Researcher: How does a nanobody grip a helical surface that mixes greasy side chains with charges of both signs? The target is a bacterial sulfurtransferase TusA family protein.

Target sequence: MATAKPDWSCTHEFDGGEKECGELLLDLRLYFDPLEAGARVCVIANDPGAWIDLPAWCRVTGHRLLDKVHPFYLIEKKSI

Starting nanobody: EVKLVESGGGLVQPGGSLRLSCAASGSIHRLELMGWYRQTPGKQRDLVADITIDGNTDYGDSVKGRFTISRDNTKNTVYLQMNSLKPEDTAVYYCYGFSSYDRMYWGQGTQVTVSS

This is the structural model for those sequences.
Amino acid sequence: MATAKPDWSCTHEFDGGEKECGELLLDLRLYFDPLEAGARVCVIANDPGAWIDLPAWCRVTGHRLLDKVHPFYLIEKKSI
Amino acid sequence: EVKLVESGGGLVQPGGSLRLSCAASGSIHRLELMGWYRQTPGKQRDLVADITIDGNTDYGDSVKGRFTISRDNTKNTVYLQMNSLKPEDTAVYYCYGFSSYDRMYWGQGTQVTVSS
């Protein structure tokens, strides 16, 4: 059963594909670095581990996890 | 290599209390986030609580007001005080840590059973 993409207001989209969380978080960090504060990224992460790893990553980086419906995660780039 | 050692689980009556502890040892990597998830058979692990190295806490909706998380950064140890326990709190509780290198670490899990 495929989950339909939520109707979120996203400024960007990041397709993590089938990457495992180790590679996914590396790529996400590089992707988020140049983004402006408040950018809303719809992240696609198919690794089942993303359910836990992405919230933890947001807590550590300061980005805000606004909503999640696996494999979709709405993440807002932190303010200063 | 980081190792997480959990303790404090067990059997308790409804309304009772338990205190879980989880100590990180091994690598000197700083664990930016420590906490617990819990799992019942056939379900995903759900957040119970976590706490950042700066003391910022987060709680699952079903445990707010009853559980309190704290940490001792000098011992790399996190504590979960569980009060007013209910049968629906019965689960395996997994300690976890998340490092500044975006690495997740898990303990073996400890059973908490709340029953008459």
């Amino acid at each position: 059963m495929a989950t339909a993409k939520p109707d979120w207001s996203c400024t960007h989209e990041f397709d993590g594909g089938e990457k495992e969380c180790g590679e996914l978080l590396l790529d996400l960090r590089l992707y988020f670095d140049p983004l402006e504060a408040g950018a809303r990224v719809c992240v696609i992460a198919n690794d089942p581990g993303a359910w836990i790893d992405l919230p933890a990553w947001c807590r550590v980086t300061g980005h805000r996890l606004l909503d999640k419906v696996h494999p979709f995660y709405l993440i807002e780039k932190k303010s200063i | 290599e980081v190792k997480l050692v959990e303790s404090g689980g067990g059997l308790v009556q409804p309304g009772g209390s338990l205190r879980l502890s989880c100590a990180a040892s091994g690598s000197i990597h700083r664990l930016e986030l420590m906490g617990w998830y819990r799992q019942t058979p056939g379900k995903q692990r759900d957040l119970v609580a976590d706490i950042t190295i700066d003391g910022n806490t987060d709680y699952g909706d079903s445990v707010k007001g009853r559980f309190t998380i704290s940490r001792d950064n000098t011992k790399n140890t996190v504590y979960l005080q569980m009060n007013s326990l209910k049968p629906e709190d019965t689960a395996v509780y997994y300690c976890y840590g998340f490092s500044s290198y975006d690495r997740m670490y898990w303990g073996q899990g400890t059973q908490v059973t709340v029953s008459s």

Modeller: It needs to cover the target's L25, I52, A56, W57 and V60 while accommodating R29, D53 and R59, since burying an unpartnered charge is costly. Every structure and binding outcome here is predicted, not measured. Numbering is sequential along each chain, with no antibody scheme.

Researcher: Does N56S/F98M make the starting binder stickier in the predictions?

Modeller: Yes, it is predicted to be stickier and becomes the best design so far. In CDR2, S56 keeps the backbone hydrogen bond to target R59 and adds another. In CDR3, flexible M98 retains target A56, W57 and V60 but gives up L25. Binder D102 also gains a hydrogen bond to target W57. Either substitution could be responsible.

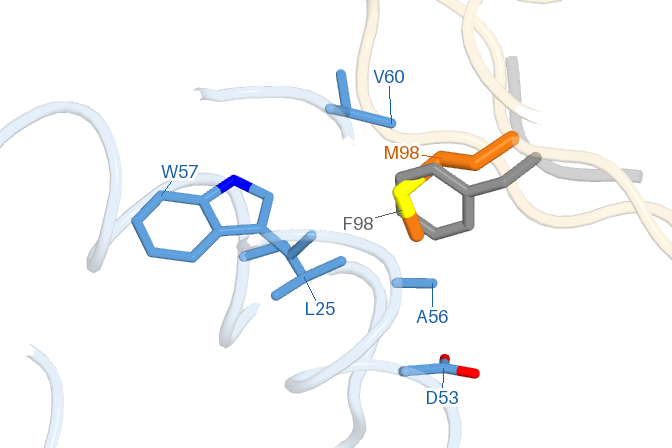
F98M beside target L25, D53, A56, W57 and V60, with the old side chain gray, the new one orange and target residues blue. Each close-up shows one of several predicted models, with close polar atoms joined by dashes; a bond that most other predictions lack is treated as absent in the text.

Researcher: Say we add Y96L/S100T in CDR3. Gain, loss or no real change?

Modeller: A predicted loss. T100 gains a backbone hydrogen bond to target R29, while L96 loses tyrosine's faint contact with target A56. These small shifts don't explain the decline.

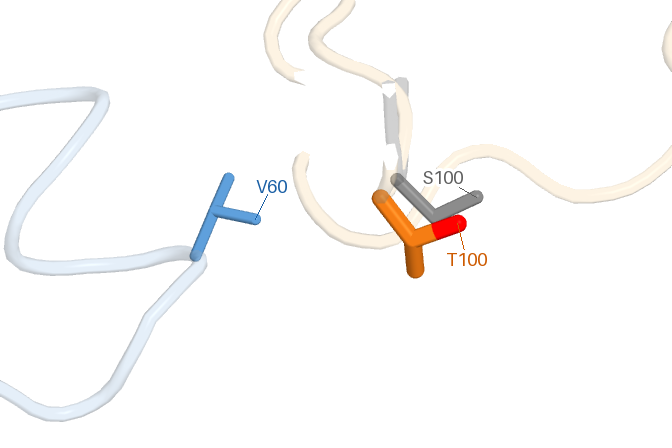
S100T with target V60.

Researcher: If we introduce L33F/D50N/S56N, should we expect improvement?

Modeller: No, expect a steep decline, with no reliable bound arrangement. The substitutions enlarge CDR1's L33, which rests against target A56, R59 and V60, neutralize CDR2's D50, which forms a salt bridge with R59, and undo the serine. Crowding and lost charge are both plausible causes.

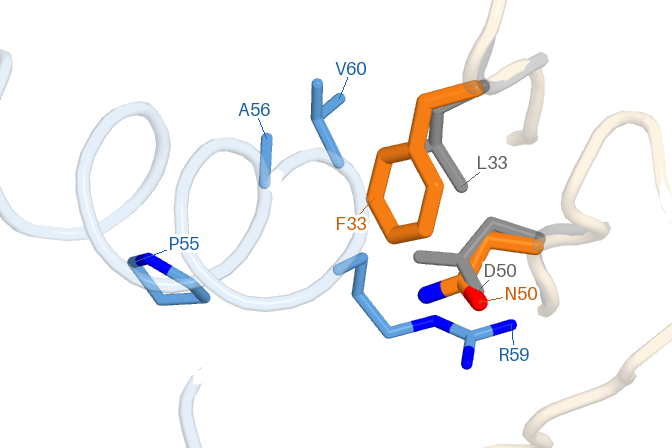
L33F and D50N overlaid on the earlier design's pose, with target P55, A56, R59 and V60.

Researcher: Is D50Y/S100P predicted to improve on the best design so far?

Modeller: No, it is a large predicted step backward, and the complex is uncertain. Tyrosine cannot replace D50's charge pairing with target R59, and proline may constrain CDR3 where serine only grazed target R29 and V60.

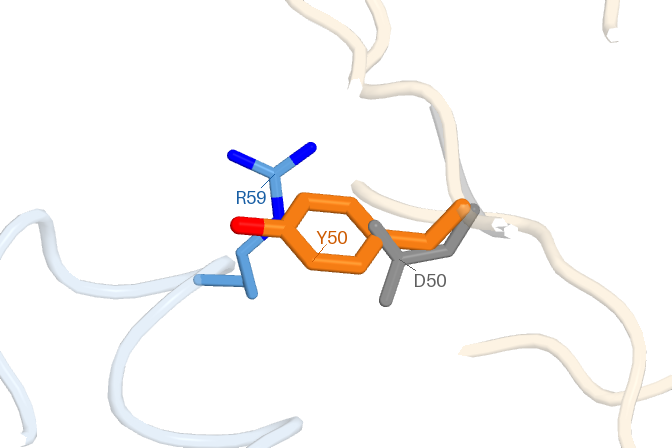
D50Y overlaid on the earlier design's pose, with target R59.

Researcher: Can D50Y alone out-bind the best design so far?

Modeller: No, it falls far short in the prediction, again without a dependable placement. This substitution is therefore damaging by itself. The compact acid probably anchors target R59, though tyrosine's bulk may hurt as well.

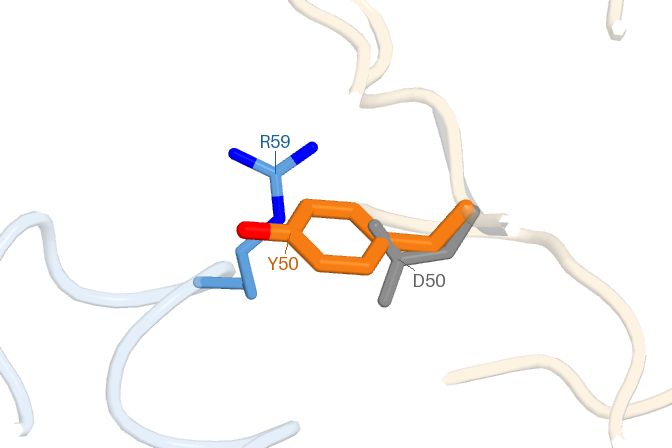
D50Y superimposed on the earlier design's pose, beside target R59.

Researcher: I'm considering ordering S99P. Is it expected to bind better or worse?

Modeller: Much worse, by prediction. Either residue merely brushes target V60, but nearby binder D102 loses its salt bridge to target R29, hydrogen bond to W57 and packing against L25. Proline restricts the backbone, so it probably reshapes CDR3.

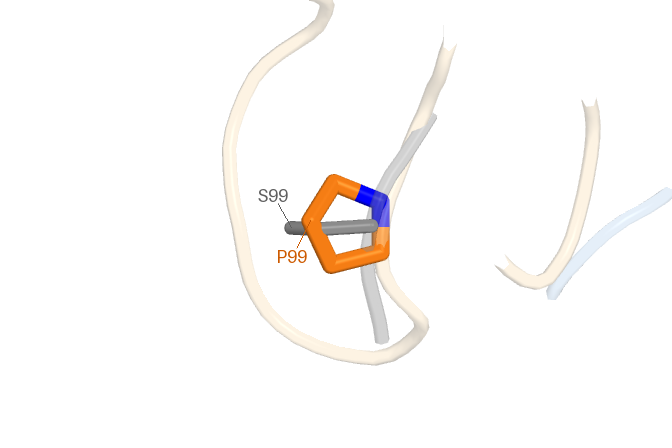
S99P, with no target residue close enough to draw.

Researcher: Does D58E/S99H make the binder stickier?

Modeller: No, it is modelled as far less sticky. In CDR2, the longer E58 reaches target R59 for a salt bridge, and binder Y101 meets target R29. But H99 has no lasting contact, and D102 loses the same interactions as with proline. That suggests position 99 influences how the loop sits.

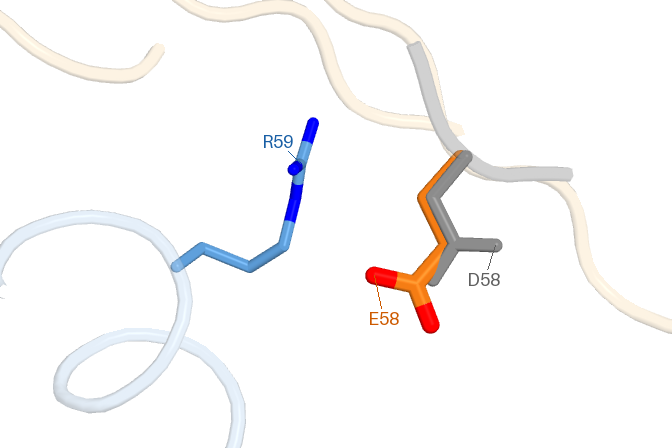
D58E with target R59.

Researcher: Say we engineer in L33D/Y96K. Gain, loss or no real change?

Modeller: A large predicted loss, with no trustworthy docking. Both substitutions put charges near target A56, and L33 also covered V60. Shedding water from charged groups beside nonpolar surface is expensive, which may explain it.

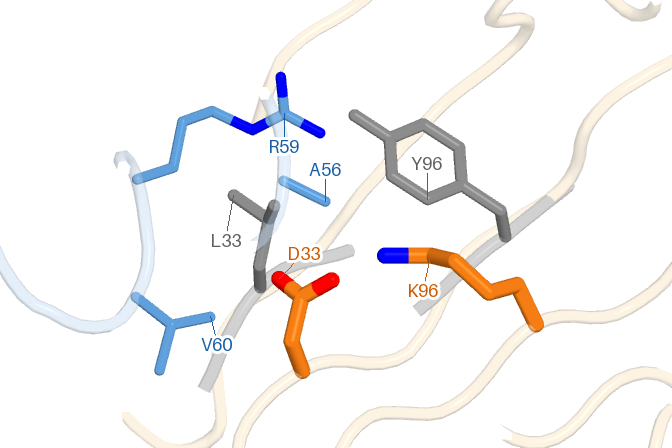
L33D and Y96K with target A56, R59 and V60.

Researcher: Should we expect D102N to improve the binder?

Modeller: No, expect a decline. Asparagine preserves the contacts with target L25 and W57, including the hydrogen bond, but cannot form the salt bridge to R29. The likely cost is losing that attraction with nothing in exchange.

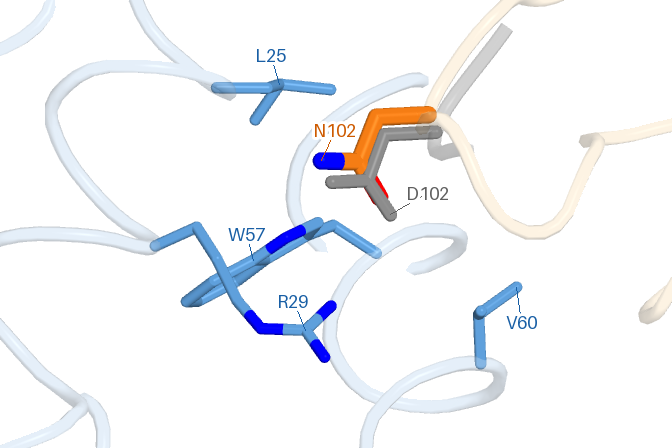
D102N with target L25, R29, W57 and V60.

Researcher: Is L33I/S56A predicted to be an improvement?

Modeller: No, a major predicted setback. Isoleucine branches closer to the backbone than leucine and loses target A56. Alanine lacks serine's hydroxyl and keeps only the backbone hydrogen bond to target R59. Their effects can't be separated.

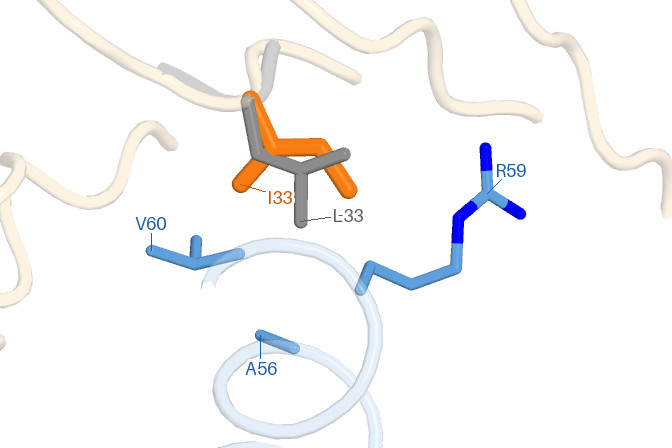
L33I with target A56, R59 and V60.

Researcher: Can E32Y/I51W out-bind the best design so far?

Modeller: No, the prediction is roughly a tie, so neither substitution is kept. In CDR1, Y32 lies against target V60 as glutamate did, while CDR2's W51 loses a glancing touch on target R59. Binder T52 now meets R59 and binder Y96 reaches target I52 and D53, without evident net benefit.

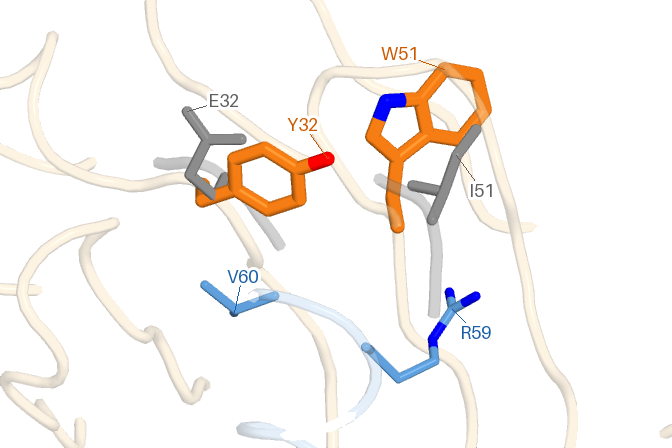
E32Y and I51W with target R59 and V60.

Researcher: Would an order of S99N/Y101G be expected to bind better or worse?

Modeller: Better, by prediction, and it becomes the best design so far. N99 and G101 only skim target V60 and L26, respectively. Elsewhere, binder L33 loses V60, while Y96 settles against target I52 and A56 and hydrogen-bonds to D53. Glycine's freedom may let CDR3 seat differently, but the previous variant gained similar Y96 contacts and only tied.

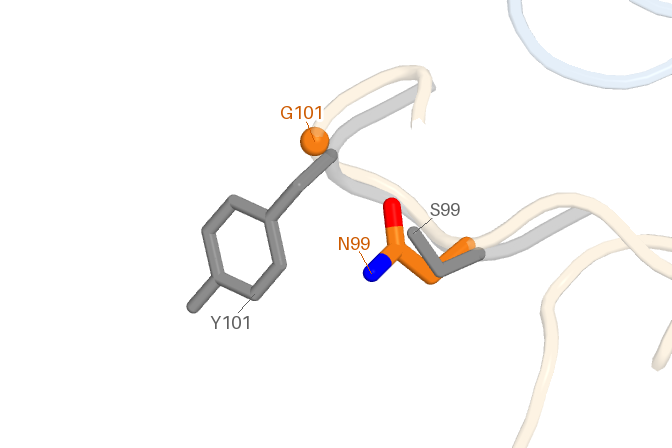
S99N and Y101G, with no target residue near enough to show.

Researcher: Does D50Y/D102A make this binder stickier?

Modeller: No, it is predicted to be far less sticky, with no convincing complex. It removes the acids paired with target R59 and R29. D50Y was already damaging alone, so we learn little about alanine.

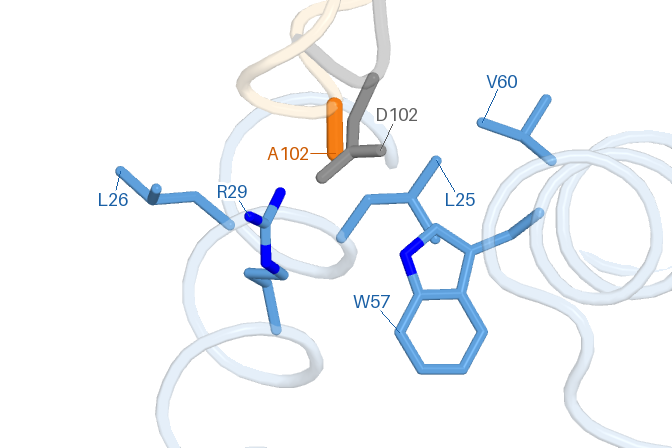
D102A with target L25, L26, R29, W57 and V60.

Researcher: Say we make S56E/G101V. Gain, loss or no real change?

Modeller: A heavy predicted loss. Despite its charge, E56 forms no salt bridge with target R59 and retains only the backbone hydrogen bond. V101 makes no stable contact, and binder Y96 lets go of target I52, D53 and A56. Valine may stiffen the loop, though glutamate could share the blame.

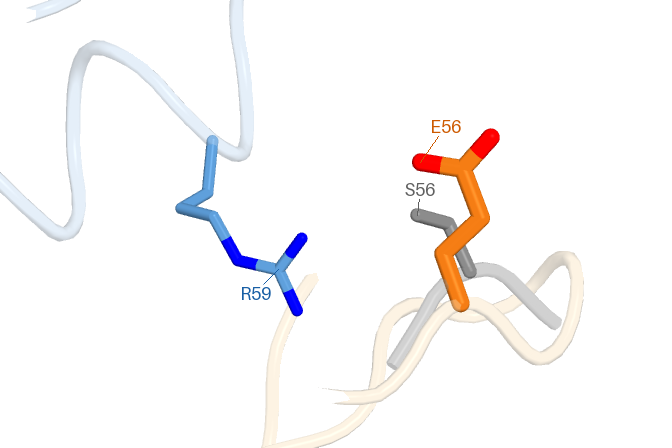
S56E with target R59.

Researcher: If we introduce D102F, should we expect improvement?

Modeller: Yes, improvement is expected, making this the best design so far. Phenylalanine gives up the salt bridge to target R29 and the hydrogen bond to W57, but spreads across L25, L26, R29, W57, V60 and T61. Burying this largely nonpolar patch apparently more than repays the lost charge, which asparagine could not do.

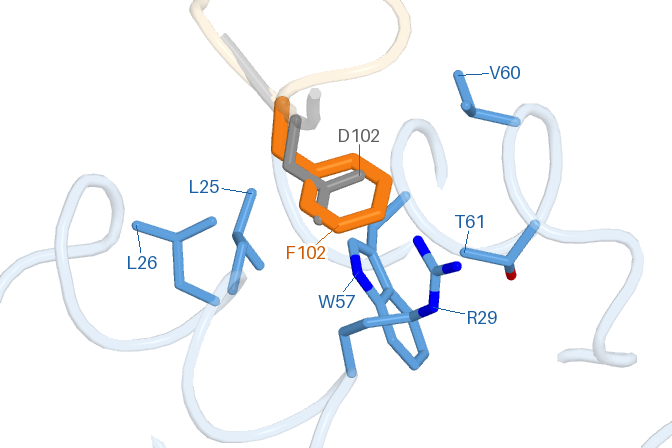
D102F with target L25, L26, R29, W57, V60 and T61.

Researcher: Is T52L/M98F predicted to improve on that?

Modeller: No, it is a predicted step backward. In CDR2, L52 gains packing against target R59 and V60, and F98 regains target L25. However, binder S56 loses a hydrogen bond to R59, and F102 loses V60 and T61. The phenylalanines may compete for room, though leucine's role isn't isolated.

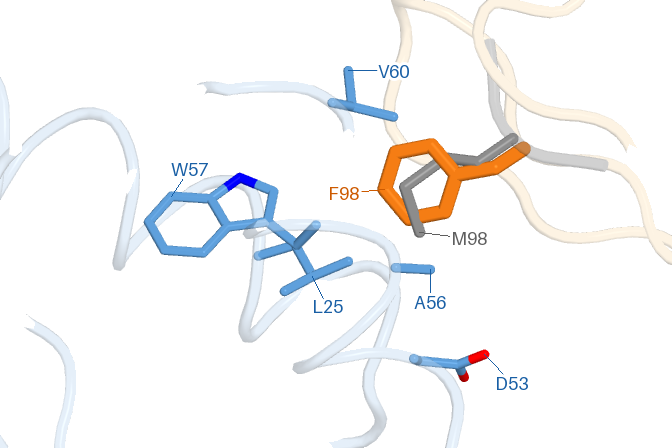
M98F with target L25, D53, A56, W57 and V60.

Researcher: Can I28S/T57G/M104S out-bind the best design so far?

Modeller: Yes, it is predicted to, and all three substitutions are kept. In CDR3, S104 trades methionine's packing against target C21 and D53 for a hydrogen bond to D53, a natural partner for a hydroxyl. Binder M98 also reaches D53, while S56 loses its extra hydrogen bond to target R59. CDR1's position 28 stays off the interface and CDR2's position 57 still just grazes R59. No single substitution can take the credit.

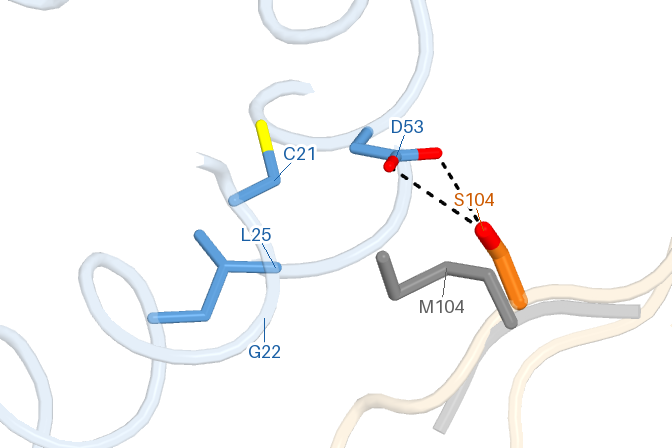
M104S with target C21, G22, L25 and D53.

Researcher: Which design comes out best overall?

Modeller: That last variant, which has a confidently modelled interface and is predicted to bind far better than the start. It carries I28S/N56S/T57G/F98M/S99N/Y101G/D102F/M104S.

Final sequence: EVKLVESGGGLVQPGGSLRLSCAASGSSHRLELMGWYRQTPGKQRDLVADITIDGSGDYGDSVKGRFTISRDNTKNTVYLQMNSLKPEDTAVYYCYGMNSGFRSYWGQGTQVTVSS

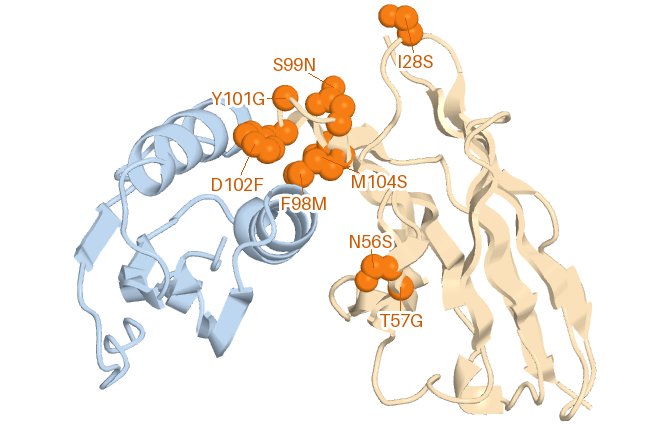
The final complex, with the target pale blue, the binder pale orange and side chains that differ from the start as orange spheres.

Researcher: What does this target want from a binder?

Modeller: The predictions favor a compact acid at binder position 50 facing target R59, and an aromatic ring at 102 covering the patch around target L25, W57 and V60. Single substitutions support both.

With less certainty, they favor leucine at 33 and methionine at 98 against target A56, serine at 56 beside R59, and hydroxyl-bearing Y96 and S104 facing D53. Framework Y37 and W106 cover target I52 and Q44 meets target W51, though these positions are never varied. The N99 and G101 pair seems to help through loop shape.

The predictions argue against tyrosine at 50, proline at 99, merely neutralizing the acid at 102 and, more tentatively, charges beside target A56. A new contact deserves caution when neighboring residues lose theirs.